Mutating a minibinder against a Pseudomonas DUF3077 domain-containing protein

Target sequence: MNAHVKLNAAIATTTETCAFLMLPGGGHLLETKDACEMKTSLEVASSLAEGVRLFAQRLADDINDGGFVHLDEMKALSFCAEAAAAITTSVSRSIPEPDNAAD

Starting binder sequence: SKTQKELLKERLDELEEASDDPDAAAAAILRIIVAAASADPDSKGKGDISPDDHQEFAELLTALVDAFDAGDKDLFEATLKKMKDLLDSIN

Computed backbone of the complex, before any changes:
Amino acid sequence: MNAHVKLNAAIATTTETCAFLMLPGGGHLLETKDACEMKTSLEVASSLAEGVRLFAQRLADDINDGGFVHLDEMKALSFCAEAAAAITTSVSRSIPEPDNAAD
Amino acid sequence: SKTQKELLKERLDELEEASDDPDAAAAAILRIIVAAASADPDSKGKGDISPDDHQEFAELLTALVDAFDAGDKDLFEATLKKMKDLLDSIN
Repeated sequence: MNAHVKLNAAIATTTETCAFLMLPGGGHLLETKDACEMKTSLEVASSLAEGVRLFAQRLADDINDGGFVHLDEMKALSFCAEAAAAITTSVSRSIPEPDNAAD
Repeated sequence: SKTQKELLKERLDELEEASDDPDAAAAAILRIIVAAASADPDSKGKGDISPDDHQEFAELLTALVDAFDAGDKDLFEATLKKMKDLLDSIN
């Protein structure tokens, strides 16, 4: 029966772990937690991406107006972009691939 | 309209052109960060970059920023080349 399919889309869809923030010696410092709610995860990723867009635009405008950007600000934005990408990937990994009709 | 891959390639070209001016390079890197952060699985750009490839690009972008911060021109250019090669490898 397919009542479970509707319920699964609303309840059982959860994220998979995605490691990010690569260390110089290899490996990753951080990872997304598995089993998070997919909709909430995408909302967080979208909020991070929008924050990066807005803040990076202000920094770029400051440079054009004769200001400067602190390198740690660029690093913070790059971290947020990487985190948003990892969250999105954690959701994408948990979504079944389109099926070409198994038989 | 521009695909995600086309946008990122354009941003990398802009950085390459600006790389001799630190302020222009910083502004160009910020624009790459914006473009990379905009990848949404429901995106209006049609998702022509797989999530795994997009994550690899984002990791290379972090390495690029670190190389820029360190003033390591050789590492910066090597990382930029890896980013362009990654995009070129995507069909």

All structures and binding outcomes here are computer predictions, not measurements.

Step 1. Problem: The binder's A58 rests against target E82, and its F68 against target L71 and M74. What follows from A to M at position 58 with F to L at position 68? Solution: Predicted affinity is about the same, so the parent sequence stays. M58 reaches target A81 and A85 as well as E82, while L68 keeps only L71. The gain and loss may cancel, or both may matter little.

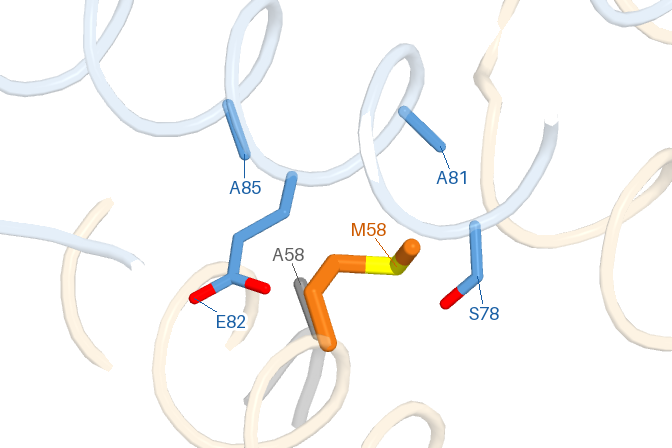
A to M at binder position 58 near target S78, A81, E82 and A85, with the old side chain gray, the new one orange and target residues blue. The close-ups each come from a single predicted structure, whose polar contacts are dashed; the discussion ignores those that don't recur across predictions.

Step 2. Problem: Binder A39, in helix 2, has no consistent contact with the target. How does A to F at position 39 fare? Solution: It ranks lower and is dropped. The binder can no longer be placed reliably. Contacts do not explain this, though a bulky ring might disturb the binder's own fold.

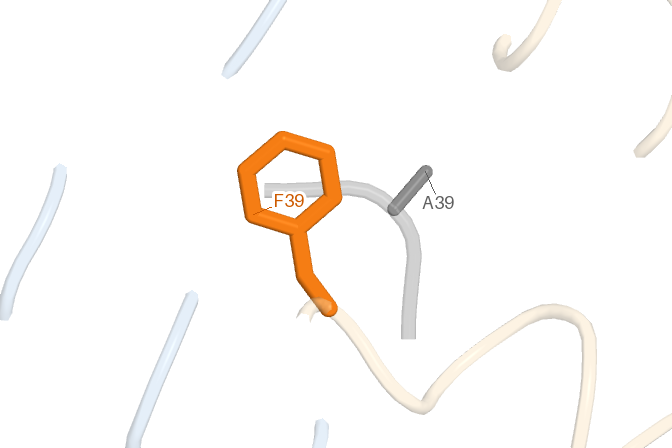
A to F at binder position 39, with no target residue close enough to draw.

Step 3. Problem: Binder A37 touches target A49 and V52, and binder Q55 hydrogen bonds to the backbone of target A19. What if A to G at position 37 joins Q to N at position 55? Solution: Predicted affinity decreases, the binding mode becomes uncertain, and neither mutation is kept. Glycine removes a methyl group and loosens helices, while asparagine may be too short to reach A19. Either could be responsible.

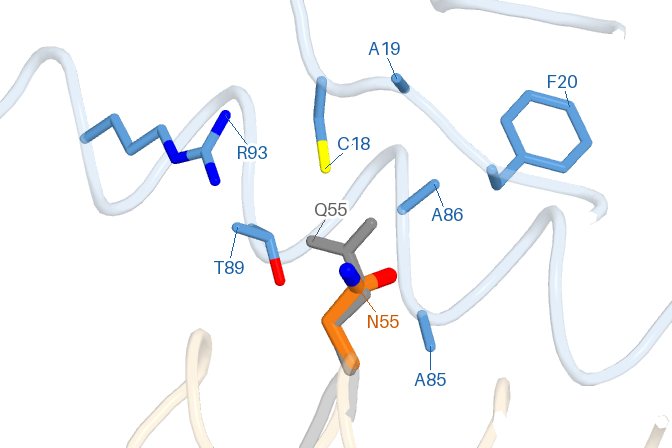
Q to N at binder position 55, near target A19, A85, A86 and T89.

Step 4. Problem: Binder L30 lies against target A56, L59 and A60, and binder T62 hydrogen bonds to target S78 and E82. What is the effect of L to P at position 30 with T to D at position 62? Solution: The pair is expected to reduce affinity and is discarded. No dependable complex emerges. Proline tends to break helices, and aspartate would bring a negative charge near E82, so both are suspects.

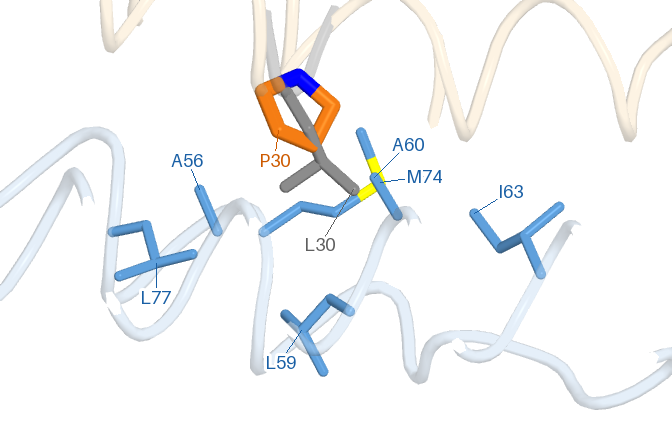
L to P at binder position 30, laid onto the parent's pose near target A56, L59 and A60.

Step 5. Problem: Binder D40, in helix 2, makes no lasting target contact. What does D to I at position 40 do? Solution: Predicted affinity increases, and this becomes the parent sequence. I40 settles against target A49, A84 and T88. Nearby contacts shift, and binder T62 loses its hydrogen bond to target S78 in this model. The gain probably comes from covering a largely nonpolar patch, where a charged aspartate would be costly to bury.

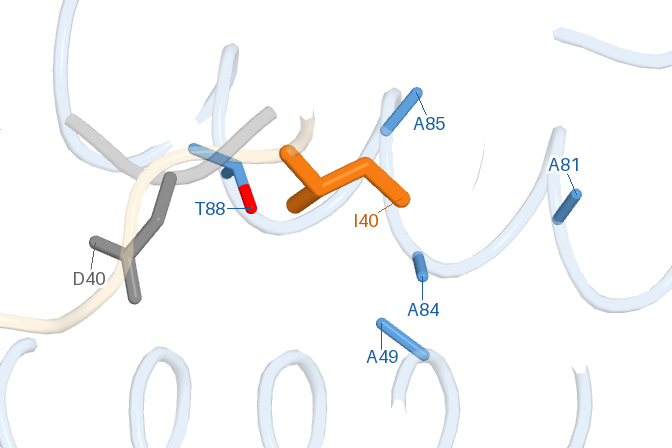
D to I at binder position 40, near target A49, A84 and T88.

Step 6. Problem: Binder P51, in helix 3, touches target T89 and S92 and makes a backbone hydrogen bond to T89. How does P to K at position 51 compare? Solution: Predicted affinity is lower, so proline stays. The variant has no well-defined placement on the target. Proline's compact, rigid ring may hold the backbone against T89 in a way flexible lysine cannot.

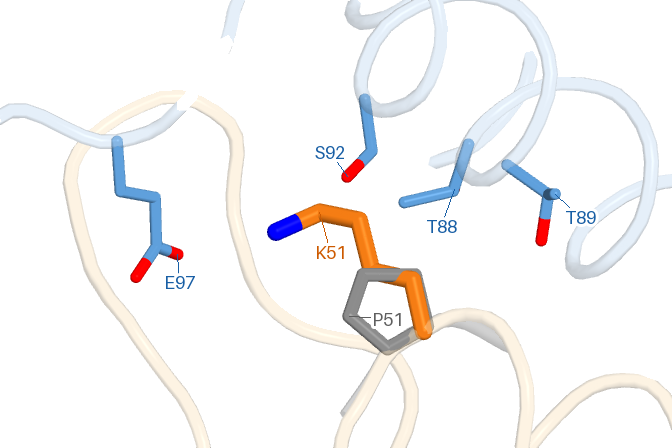
P to K at binder position 51, near target T88, T89 and S92.

Step 7. Problem: Binder F68 contacts target L71 and M74, while binder D69 contacts L71 and forms a salt bridge with target K75. What comes of F to M at position 68 with D to I at position 69? Solution: The variant ranks lower and is set aside. Both new residues touch only L71, and binder D66 takes over the bridge to K75. Since step 1 tolerates a smaller residue at 68, losing D69 is the likelier cause, though this step does not isolate it.

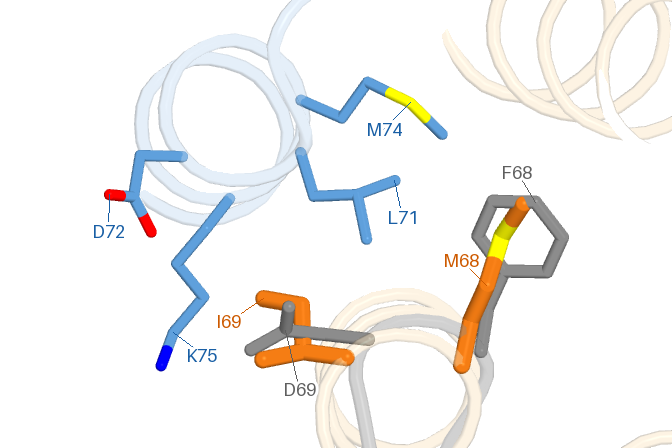
F to M at binder position 68 and D to I at position 69, near target L71, M74 and K75.

Step 8. Problem: Binder V34 sits against target A56 and Q57. Where does V to L at position 34 lead? Solution: Predicted affinity decreases, and valine is retained. L34 adds a contact with target R53, but binder L30 and I33 both lose touch with target A56. The longer side chain may prop helix 2 away from the surface, so a new contact is not always a net gain.

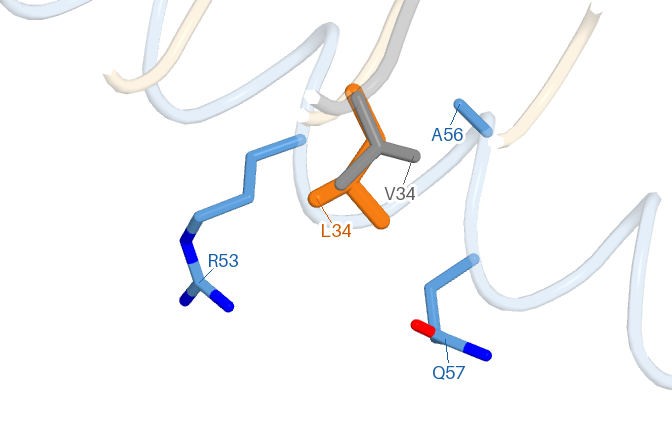
V to L at binder position 34, near target R53, A56 and Q57.

Step 9. Problem: Binder R31 hydrogen bonds to target N64, and binder I40 covers target A49, A84 and T88. What happens with R to M at position 31 and I to K at position 40? Solution: Predicted affinity is far lower, and the parent sequence stands. The model cannot settle on a bound arrangement. A charge at 40 probably suits the nonpolar patch poorly, in line with step 5, but losing the bond to N64 may also contribute.

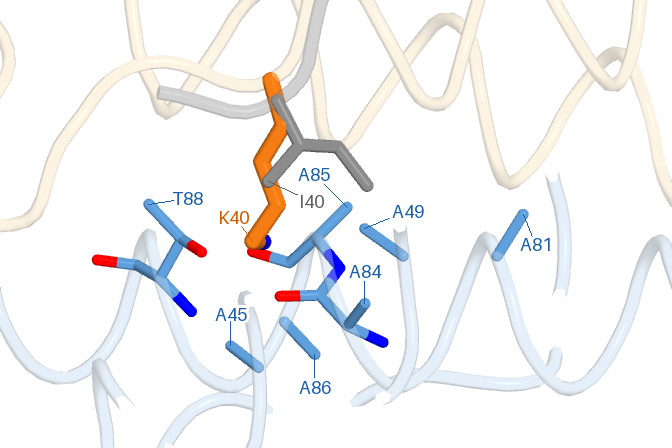
I to K at binder position 40, laid onto the parent's pose near target A49, A84 and T88.

Step 10. Problem: Binder A58 leans on target E82. What is the result of A to N at position 58? Solution: The mutation is expected to reduce affinity sharply and is dropped. The complex becomes uncertain. Size alone seems an unlikely cause, because methionine is tolerated here in step 1. More plausibly, asparagine buries a polar group without a partner and supports the helix less well.

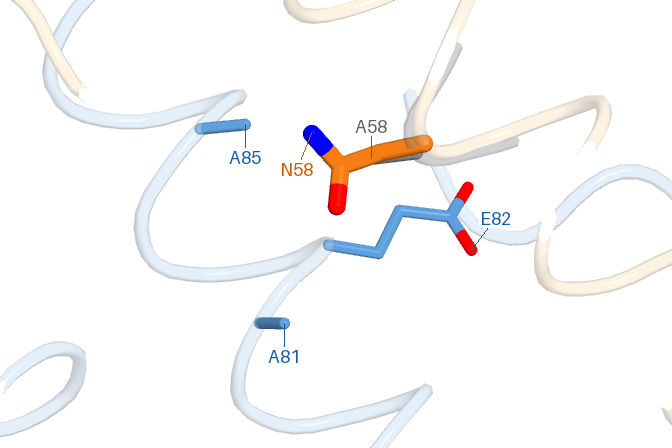
A to N at binder position 58, near target A81, E82 and A85.

Step 11. Problem: Binder E59 hydrogen bonds to target H28 and lies against the similarly charged target E82. How does E to D at position 59 perform? Solution: It ranks far lower, so glutamate remains. No convincing binding mode is found. The charge is unchanged, which suggests that reach matters: aspartate may fall short of H28 while still being repelled by E82. It is also a poorer helix former.

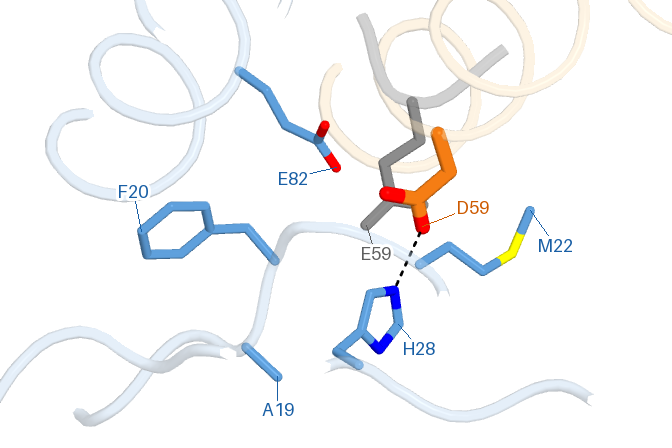
E to D at binder position 59, near target M22, H28 and E82.

Step 12. Problem: Binder A26 touches target M74, and binder L30 touches target A56, L59, A60 and M74. What about A to E at position 26 together with L to T at position 30? Solution: Predicted affinity decreases steeply, and both are discarded. The binder's location is now unclear. Both mutations bring polar groups to a hydrophobic surface, and threonine fills less space than leucine, but their effects cannot be separated.

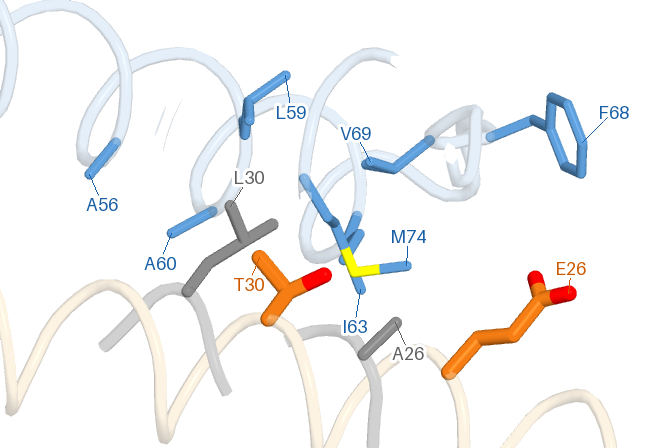
A to E at binder position 26 and L to T at position 30, near target A56, L59, A60 and M74.

Step 13. Problem: Binder K44, in a loop, has no stable target contact, and binder D66 only grazes target K75. What follows from K to I at position 44 with D to N at position 66? Solution: The pair is expected to enhance affinity greatly and enters the parent sequence. I44 nestles against target T88, V91 and S92, and binder P51 gains contact with T88. N66 still only brushes K75. The added nonpolar contact at 44 is a plausible explanation, though neither mutation is tested alone.

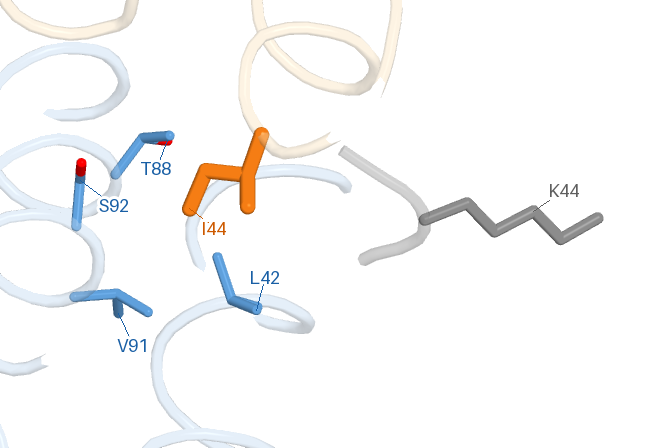
K to I at binder position 44, with the old binder laid onto the new pose, near target T88, V91 and S92.

Step 14. Problem: Binder D69 touches target L71 and pairs with the positive charge of target K75. What does D to F at position 69 bring? Solution: Predicted affinity is much lower, and aspartate stays. F69 meets target H70, L71 and M74, but the salt bridge is gone and contacts along helix 2 rearrange, with binder A26 leaving M74. Together with step 7, this suggests that charge pairing is worth more here than hydrophobic bulk.

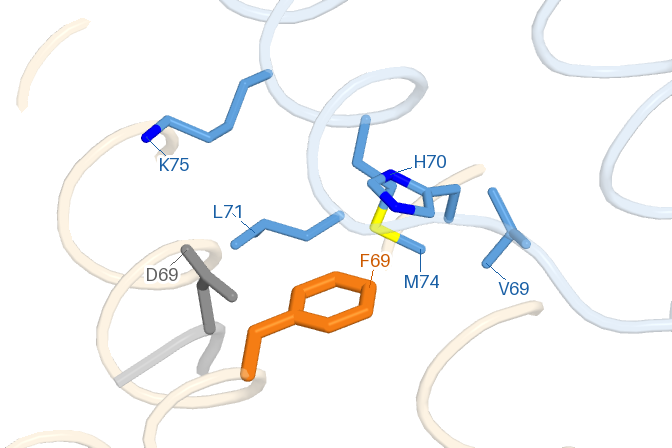
D to F at binder position 69, near target H70, L71, M74 and K75.

Step 15. Problem: Binder L30 fits among target A56, L59, A60 and M74, and binder T62 is modelled hydrogen bonding to target S78 and E82. How do L to W at position 30 and T to Y at position 62 fare together? Solution: The variant ranks far lower and is not kept. Its position on the target is unresolved. Either large ring could crowd a closely fitting interface and push the binder away.

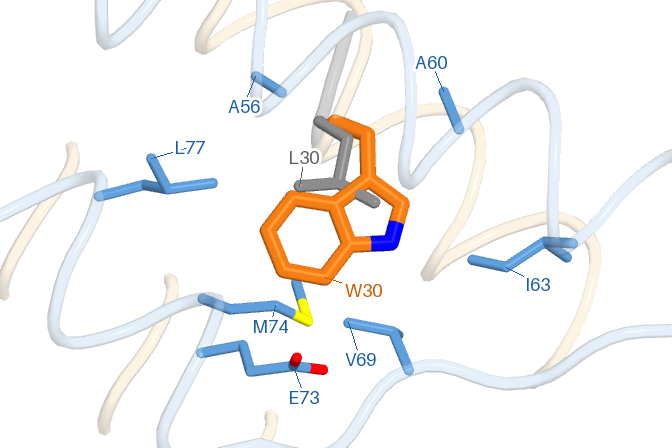
L to W at binder position 30, laid onto the parent's pose near target A56, A60, I63 and M74.

Step 16. Problem: Binder D23 skims target I63, while binder L30 occupies the same hydrophobic site. What is the effect of D to E at position 23 with L to M at position 30? Solution: Predicted affinity decreases markedly, leaving the parent sequence unchanged. E23 lightly touches target I63 and the target's F68, and M30 keeps all of leucine's partners. The contacts offer no clear explanation, and either mutation could be the cause.

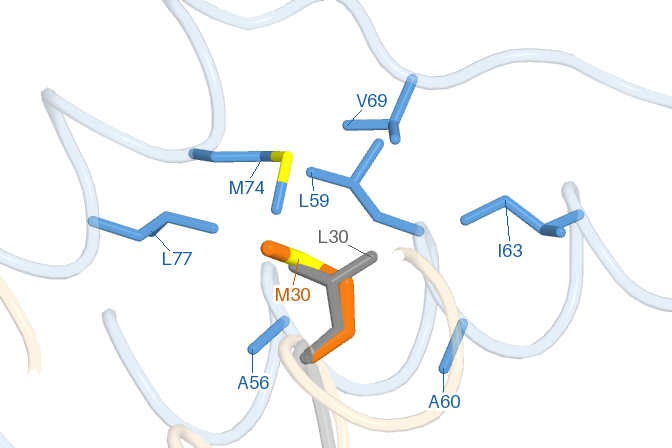
L to M at binder position 30, near target A56, L59, A60 and M74.

Step 17. Problem: Binder I44 contacts target T88, V91 and S92. What happens with I to Y at position 44? Solution: This is expected to reduce affinity, so isoleucine is kept. Y44 holds on to S92 alone. The flat ring apparently fits less well against T88 and V91 than a branched aliphatic side chain, supporting a role for I44 in step 13.

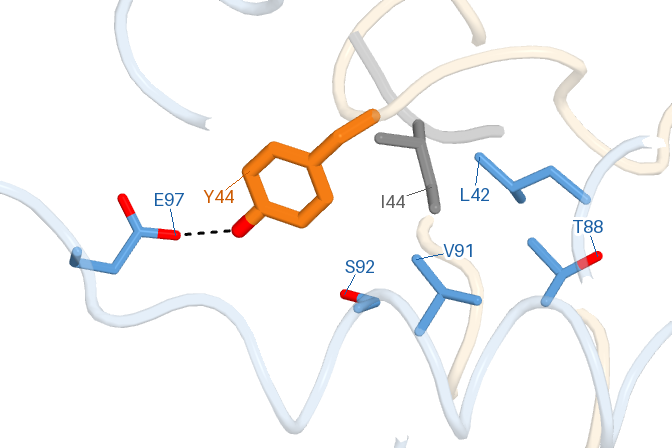
I to Y at binder position 44, near target T88, V91 and S92.

Step 18. Problem: Binder D23 makes only glancing contact with target I63, as does binder D52 with target T89 and R93. What comes of D to K at position 23 with D to E at position 52? Solution: Predicted affinity is higher, making this the parent sequence. K23 lies against I63 and E52 against T89. Binder E59 gains target M22, while binder F68 loses target M74. Both longer side chains may offer more carbon surface for contact, but the credit cannot be divided.

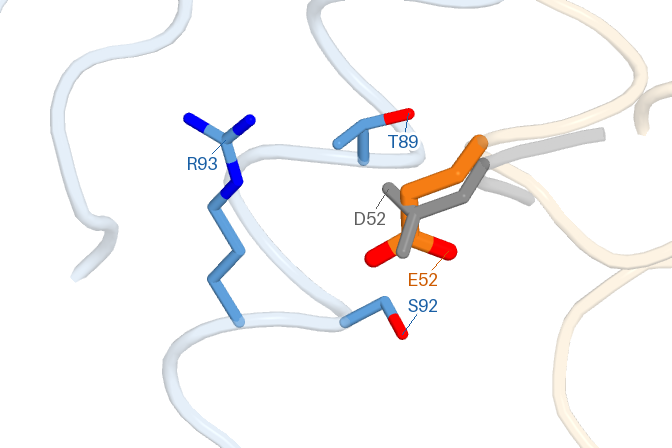
D to E at binder position 52, near target T89, S92 and R93.

Step 19. Problem: Binder A24 has no regular target contact, while binder I33 presses on target A56 and L77. How do A to K at position 24 and I to G at position 33 compare with the parent sequence? Solution: The variant ranks lower and is dropped. K24 still finds no partner, and G33 merely grazes target V52. Glycine probably leaves a gap and weakens the helix, although an effect of K24 cannot be excluded.

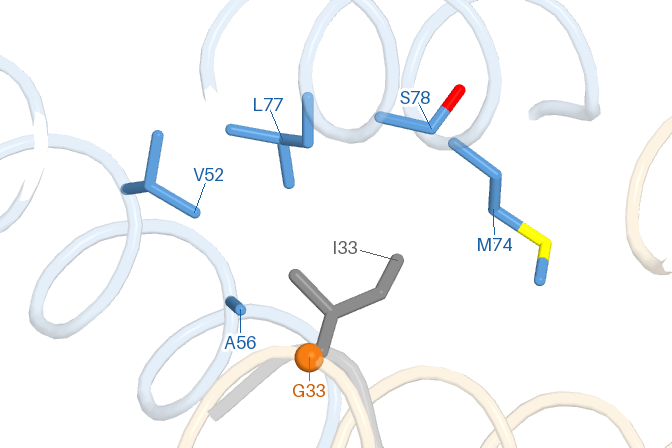
I to G at binder position 33, near target V52, A56 and L77.

The best design is the parent sequence from step 18, with predicted affinity far higher than at the start. It carries D to K at position 23, D to I at 40, K to I at 44, D to E at 52 and D to N at 66.

Final binder sequence: SKTQKELLKERLDELEEASDDPKAAAAAILRIIVAAASAIPDSIGKGDISPEDHQEFAELLTALVNAFDAGDKDLFEATLKKMKDLLDSIN

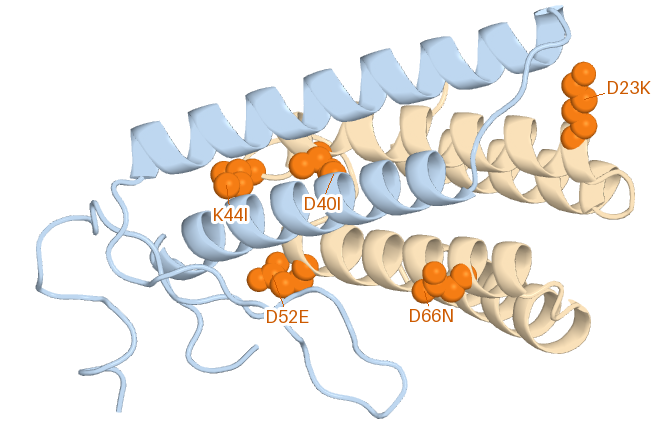
The final complex, with the target pale blue, the binder pale orange and side chains that differ from the start as orange spheres.

The predictions favor a binder with closely fitting nonpolar side chains along helix 2 and the loop after it. Binder L30, I33 and V34 cover the target surface around A56, L59, A60 and L77, with small alanines at binder positions 26 and 37. Isoleucines at binder positions 40 and 44 extend this coverage to target A49, A84, T88 and V91. The evidence is most direct at 34, 40 and 44, where single mutations are compared.

On helix 3, the predictions favor proline at 51 against target T89, a nonpolar residue at 58, glutamate at 59 to reach target H28, and aspartate at 69 to pair with target K75. Binder Q55 and T62 supply further hydrogen bonds, and K23 with E52 adds contact at the edges, though these four are only changed in pairs.

The predictions disfavor charged or polar groups on the nonpolar patches, glycine or proline within helix 2, extra bulk at 34, 39 or 44, shorter hydrogen-bonding side chains, and trading the K75 salt bridge for hydrophobic contact.